Nanobody design against an ArsR family regulator

The target is a DNA-binding transcriptional regulator of the ArsR family from Actinomycetes.

Target sequence: MSVDAVLGALADPTRRELLDVLAELGQASATTLGARLPVTRQAVMKHLLVLEQAGLVSSWRAGRQVLYQVESGPLEGASRYLSGLASSWDRRLAMLKRVAEQ

Starting nanobody, numbered sequentially along the chain: QVQLVESGGGLVQAGGSLKVSCAASGRTFSTYDMAWFRQAPGKEREFVSGINRNGRTYYADSVKGRFTISRDNTKNTVSLQMDSLKPEDTAVYYCAAVSSARVMGSGPDNYAYWGQGTQVTVSS

In silico complex, binder last:
Amino acid sequence: MSVDAVLGALADPTRRELLDVLAELGQASATTLGARLPVTRQAVMKHLLVLEQAGLVSSWRAGRQVLYQVESGPLEGASRYLSGLASSWDRRLAMLKRVAEQ
Amino acid sequence: QVQLVESGGGLVQAGGSLKVSCAASGRTFSTYDMAWFRQAPGKEREFVSGINRNGRTYYADSVKGRFTISRDNTKNTVSLQMDSLKPEDTAVYYCAAVSSARVMGSGPDNYAYWGQGTQVTVSS
């Protein structure tokens, strides 16, 4: 999964709250998530689709029910990307500071 | 489009161990959710274990703690290590796959691609 898809999926506060609730429950249906969030069931389904396309959730069909769970791997990948970016900036700023203090 | 070939079946005594493997053809193996089903004579095909494309595993209650599923995306294989085998585990074991268009689960109808099966026989 691309870092862009992960970051785009995380840019919405409702999707972040959905992930937090899902992680707390371990596994849940869209109906259960709809009962815990201040949005419509249709909105929950749309958010789950975006999260699943970004690889941040996966789904499992248990009989007639689809259950969702969080996936930490793409999140860990995005975290490593952001950490690397911050380190790169720090090195560049440190070099610029050294030159400017001459 | 994936083709699946199982191997590693055989005869083993109760309490013994056996590993079955499924080789998948195709460059997109890493995008498939994979599962093992089994079918004993006169019975319906039943879910045994699954592993999704992210490595999350699922087990039928009857095999939890005894069976371990794993996948190797570099070798395009999924494997099922079967320990503490019982005569009730005797069946043809099938490898199955589904891509992102469907949701994997315990129902055989959820899976688009199937292998030919490998026989596992557990003697008492």

All structures and binding effects here are predictions, not measurements, and they may be mistaken.

1. The edit Y58→W, in the binder's CDR2, outperforms the starting design in silico. The tyrosine packs against target W60, a strand residue, and hydrogen-bonds to target Q69. Tryptophan gives up that bond but keeps the packing, and its broader ring may suit the aromatic neighbour better. This candidate becomes the reference.

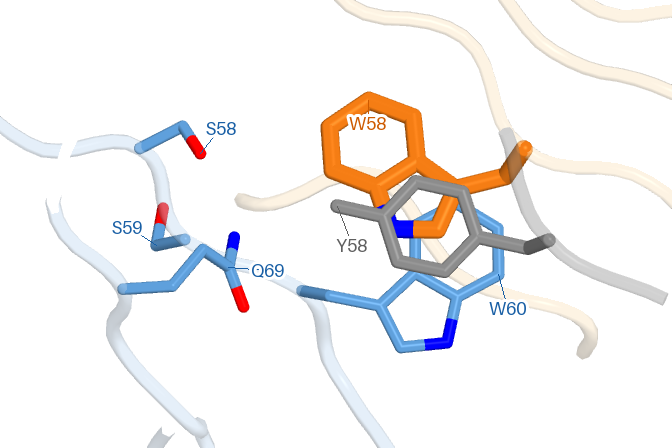
Y58→W near target S58, W60 and Q69, with the old side chain gray, the new one orange and target residues blue. The close-ups each come from a single predicted structure, whose polar contacts are dashed; only those that persist from model to model count as bonds in the text.

2. R56→P in CDR2, with G105→V in CDR3, scores far below the reference. Binder R56 forms a salt bridge with target E71, in a loop, while G105 only grazes target W60 and R61. The candidate has no reliable bound pose. Proline removes the charge and valine adds bulk, and either could distort its loop.

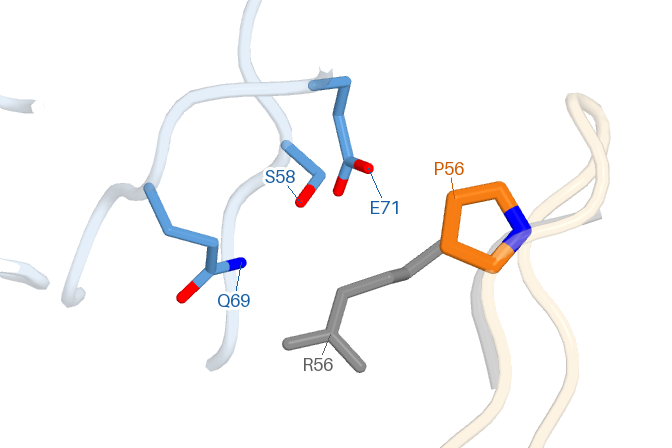
R56→P, overlaid on the reference pose, near target S58, Q69 and E71.

3. Combining W58→F and G105→A is predicted to be severely damaging. No dependable placement on the target emerges. Phenylalanine offers target W60 a smaller ring, though one similar to the original tyrosine's. Suspicion therefore leans toward the loss of the binder's glycine, without isolating it.

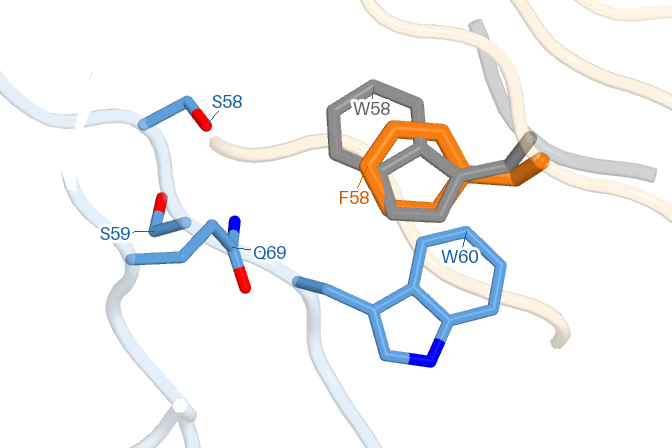
W58→F beside target S58, W60 and Q69.

4. With N52→D in CDR2 and G105→K, the candidate underperforms badly in silico. Binder N52 makes only glancing contact with target S58, yet the pose becomes uncertain. Aspartate might be repelled by target E71, and lysine by target R61, but the two effects cannot be separated.

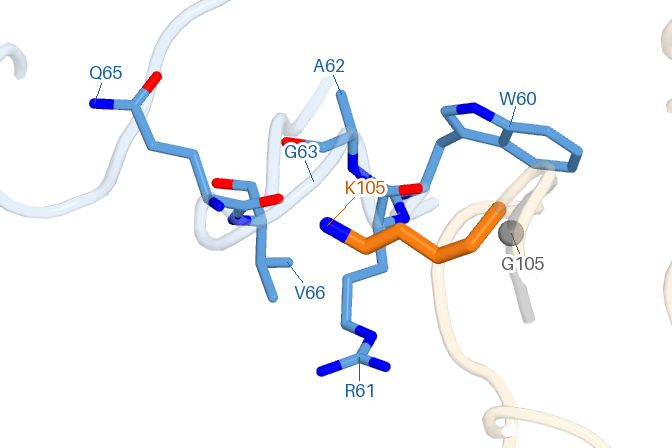
G105→K, superimposed on the reference pose, near target W60, R61 and V66.

5. The CDR3 edits M104→Y and N110→Q score well below the reference. Binder M104 lies against target W60, and its backbone hydrogen-bonds to that of target R61, a residue that binder N110 merely brushes. The candidate cannot be placed with confidence. A rigid ring may fit less readily than flexible methionine, although the glutamine could also be responsible.

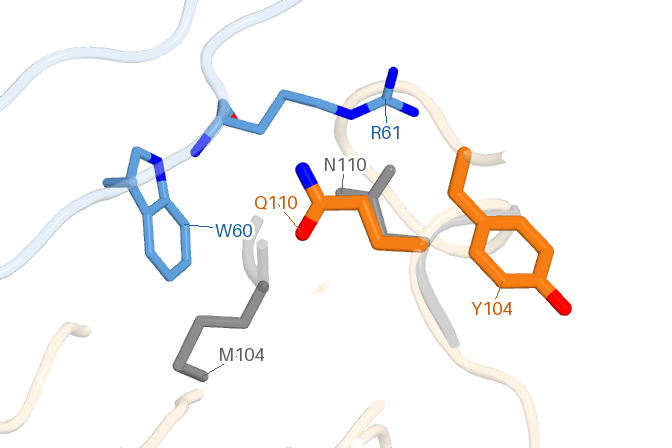
M104→Y and N110→Q, overlaid on the reference pose, with target W60 and R61.

6. M104→F together with G105→V is predicted to do great damage. Again no convincing pose is found. Phenylalanine preserves methionine's hydrophobic character, but the pair enlarges adjacent binder residues just where CDR3 meets the backbone of target R61, which may disrupt that pairing.

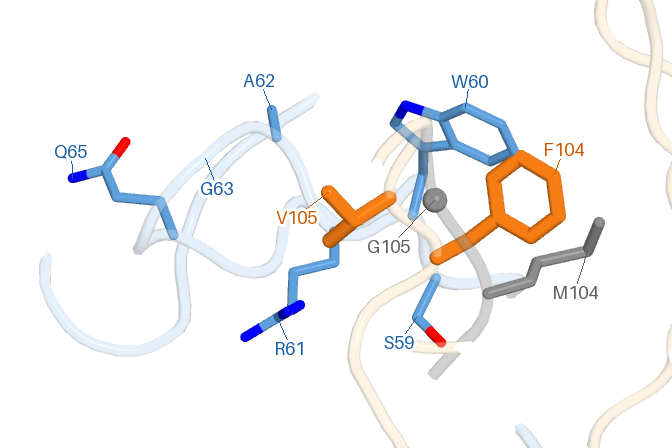
M104→F and G105→V, superimposed on the reference pose, near target S59, W60 and R61.

7. R56→V and W58→R are predicted to be tolerated, scoring about level with the reference. Valine loses the salt bridge but packs against target S58 and E71, while the new arginine takes over the contact with target W60. Binder N54 also gains a hydrogen bond to the backbone of target E52. Neither the bridge nor a ring at binder position 58 seems indispensable, though gains may mask losses here. The reference is unchanged.

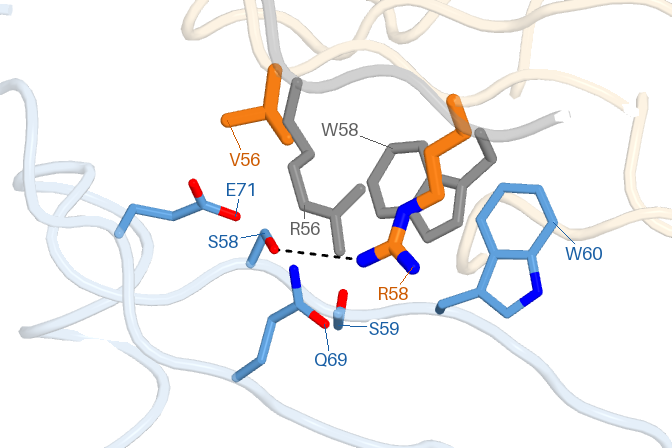
R56→V and W58→R with target S58, W60, Q69 and E71.

8. The CDR2 edits R53→F and N54→F are predicted to be advantageous. Binder R53 has no lasting target contact, and N54 only skims target M1, E52 and G55. In the candidate, F53 rests on the target's helical E52 and Q53, F54 packs against target M1, G55, S58 and E71, and binder W58 also reaches target S58. The rings plausibly bury surface that the polar residues leave exposed. Both edits enter the reference.

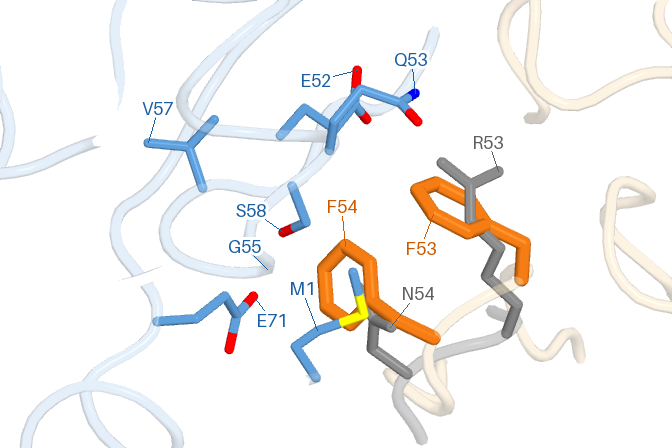
R53→F and N54→F among target M1, E52, Q53, G55, S58 and E71.

9. R56→G alone underperforms the new reference by a wide margin in silico. Glycine can supply neither the packing nor the salt bridge with target E71, and no reliable pose remains. Since valine is tolerated in candidate 7, albeit in another context, the cause may be lost packing or a looser CDR2 as much as lost charge.

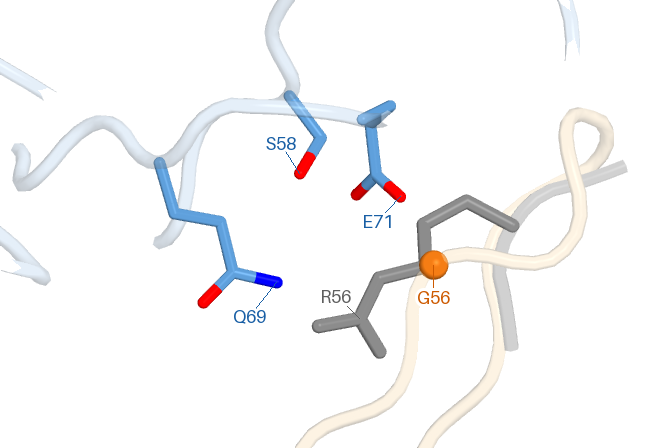
R56→G near target S58, Q69 and E71.

10. V103→I with M104→Q, both in CDR3, scores far below the reference. Binder V103 packs against target S59, W60, R61 and V66, and isoleucine keeps these contacts except the one with R61. Glutamine retains both the packing on target W60 and the backbone bond to R61. So modest a change in contacts does not explain the large drop, though a polar amide may suit the tryptophan less well than methionine does.

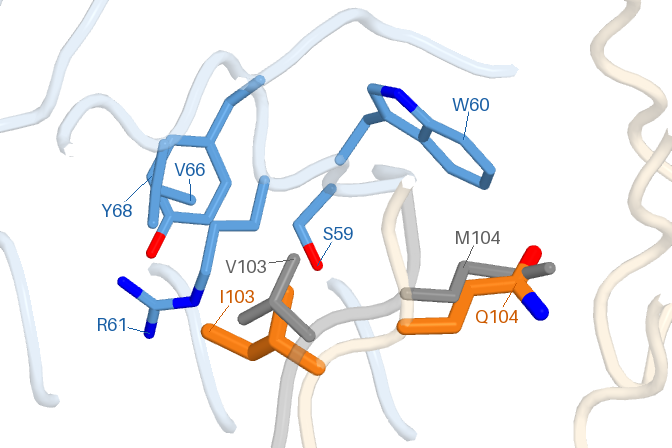
V103→I and M104→Q beside target S59, W60, R61 and V66.

11. The pairing of F54→I and G105→E is predicted to be highly damaging. Branched isoleucine lacks the flat ring that covers target M1 and G55. Glutamate might in principle attract target R61, but the candidate has no trustworthy pose, and either edit could be the cause.

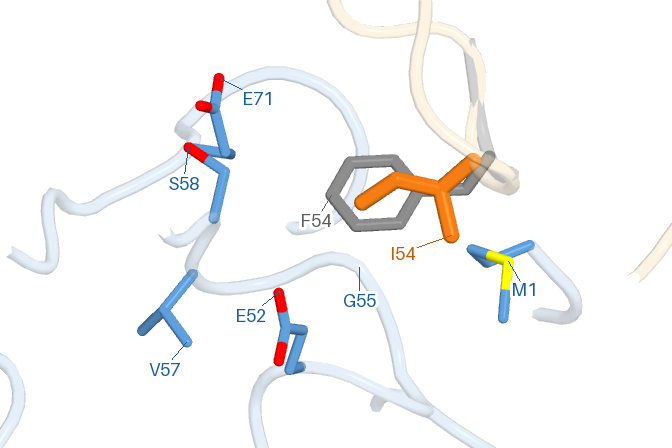
F54→I, overlaid on the reference pose, near target M1, G55, S58 and E71.

12. V103→E and G105→E together underperform severely in silico. The binder again finds no settled position. Despite the nearby positive charge of target R61, replacing the closely packed valine would probably bury a carboxylate, and the accompanying loss of glycine may add to the cost.

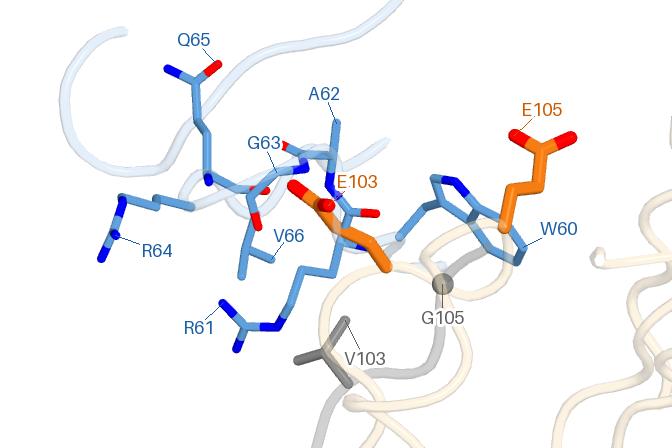
V103→E and G105→E, superimposed on the reference pose, near target W60, R61 and V66.

13. A candidate carrying F54→Y and G105→N scores far below the reference. Tyrosine adds only a hydroxyl to the ring that contacts target M1 and G55, yet the pose is no longer credible. Every replacement of binder G105 so far shares this result, which suggests that CDR3 needs glycine's small size or backbone freedom. Each comes with another edit, however, so this remains an inference.

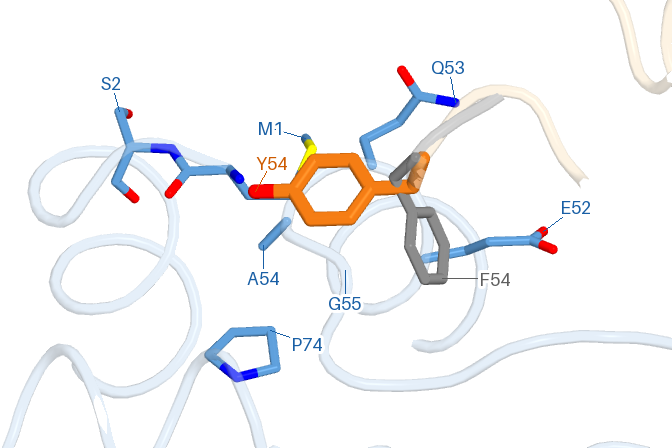
F54→Y, overlaid on the reference pose, near target M1, E52 and G55.

14. The single reversion F54→N underperforms the reference in silico. Asparagine hydrogen-bonds to the backbone of target E52 but surrenders the packing on target M1, G55, S58 and E71. Because binder F53 stays in place, this isolates a contribution from F54, whose broad packing appears to be worth more than the polar bond.

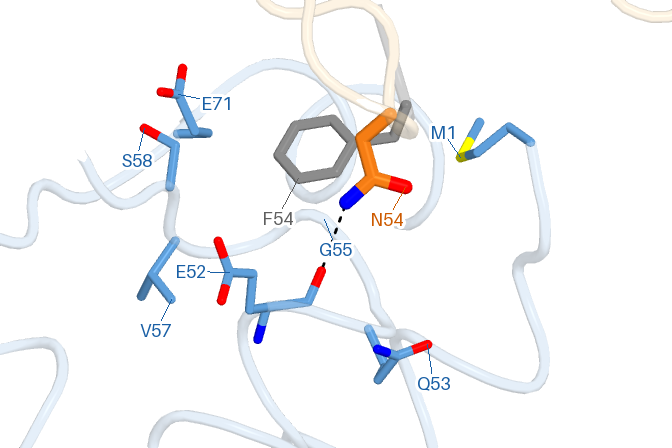
F54→N among target M1, E52, G55, S58 and E71.

15. S106→T and N110→Q, in CDR3, are predicted to be strongly damaging. Both original residues sit at the fringe of the interface, whereas the threonine packs against target W60 and the glutamine against target R61. These closer contacts do not account for the decline, and they show that more contact need not mean a better prediction.

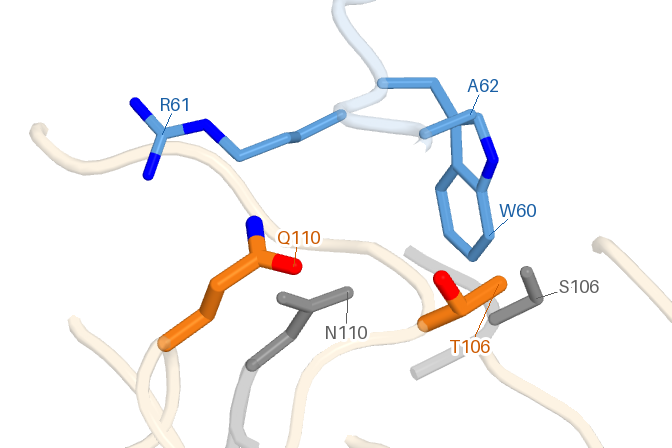
S106→T and N110→Q next to target W60 and R61.

16. F54→L combined with M104→G scores far below the reference. Leucine shrinks the binder side chain that meets target M1 and G55, and glycine removes the one lying on target W60. With both CDR2 and CDR3 presumably losing packing, no dependable pose is obtained.

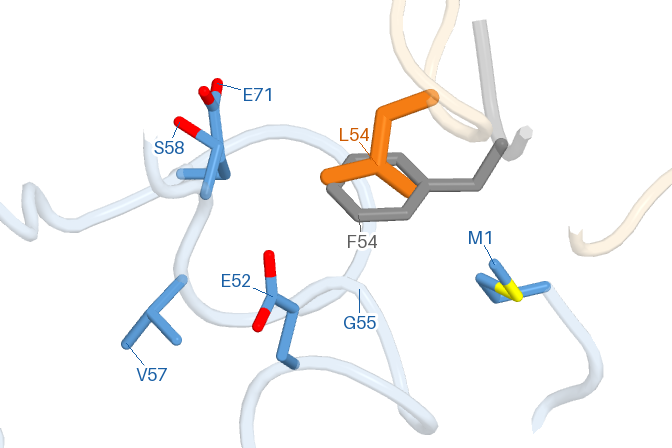
F54→L near target M1, G55, S58 and E71.

17. D33→N in CDR1, with R56→K, outperforms the reference in silico. Lysine preserves arginine's packing and salt bridge with target E71, and binder position 33 has no persistent target contact before or after. The contacts thus leave the gain unexplained, and it cannot be assigned to either edit. Both are carried forward.

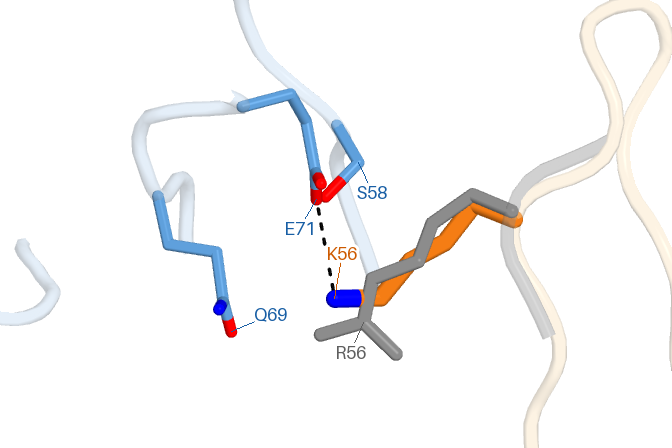
R56→K with target S58, Q69 and E71.

Candidate 17 is the best design overall, carrying D33→N, R53→F, N54→F, R56→K and Y58→W. It scores far above the starting nanobody, and its interface is predicted with confidence.

Final sequence: QVQLVESGGGLVQAGGSLKVSCAASGRTFSTYNMAWFRQAPGKEREFVSGINFFGKTWYADSVKGRFTISRDNTKNTVSLQMDSLKPEDTAVYYCAAVSSARVMGSGPDNYAYWGQGTQVTVSS

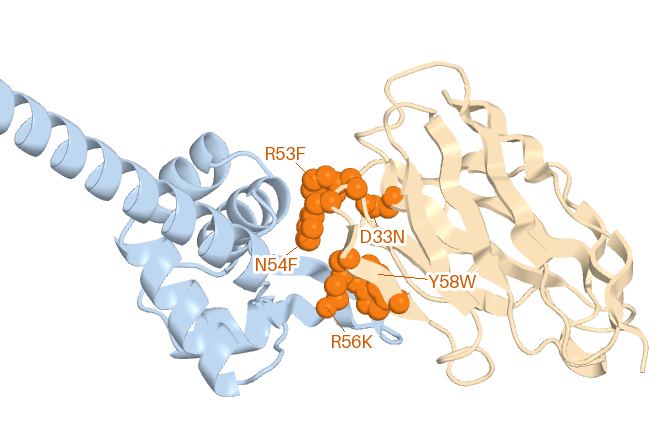
The final complex, with the target pale blue, the binder pale orange and side chains that differ from the start as orange spheres.

The predictions favor a binder that surrounds target W60 with hydrophobic side chains, here the framework's F47, W58 in CDR2, and V103 and M104 in CDR3. Tryptophan is preferred to tyrosine at binder position 58. Compact V103 also reaches target S59, R61 and V66, while M104 pairs with the backbone of target R61. On the neighbouring surface, the predictions favor phenylalanine at binder position 54, covering target M1, G55, S58 and E71. Binder F53 extends this packing across target M1, E52 and Q53, although its separate benefit is untested. Target E71 is best served by a positively charged side chain at binder position 56 that also packs against it, with valine tolerated in one combination.

The clearest edits to avoid are glycine at binder position 56 and a return to asparagine at 54. The predictions also favor leaving CDR3 as it is, especially V103, M104 and G105. Every candidate altered in that loop scores far lower, even with conservative replacements, although none of those edits is tested alone.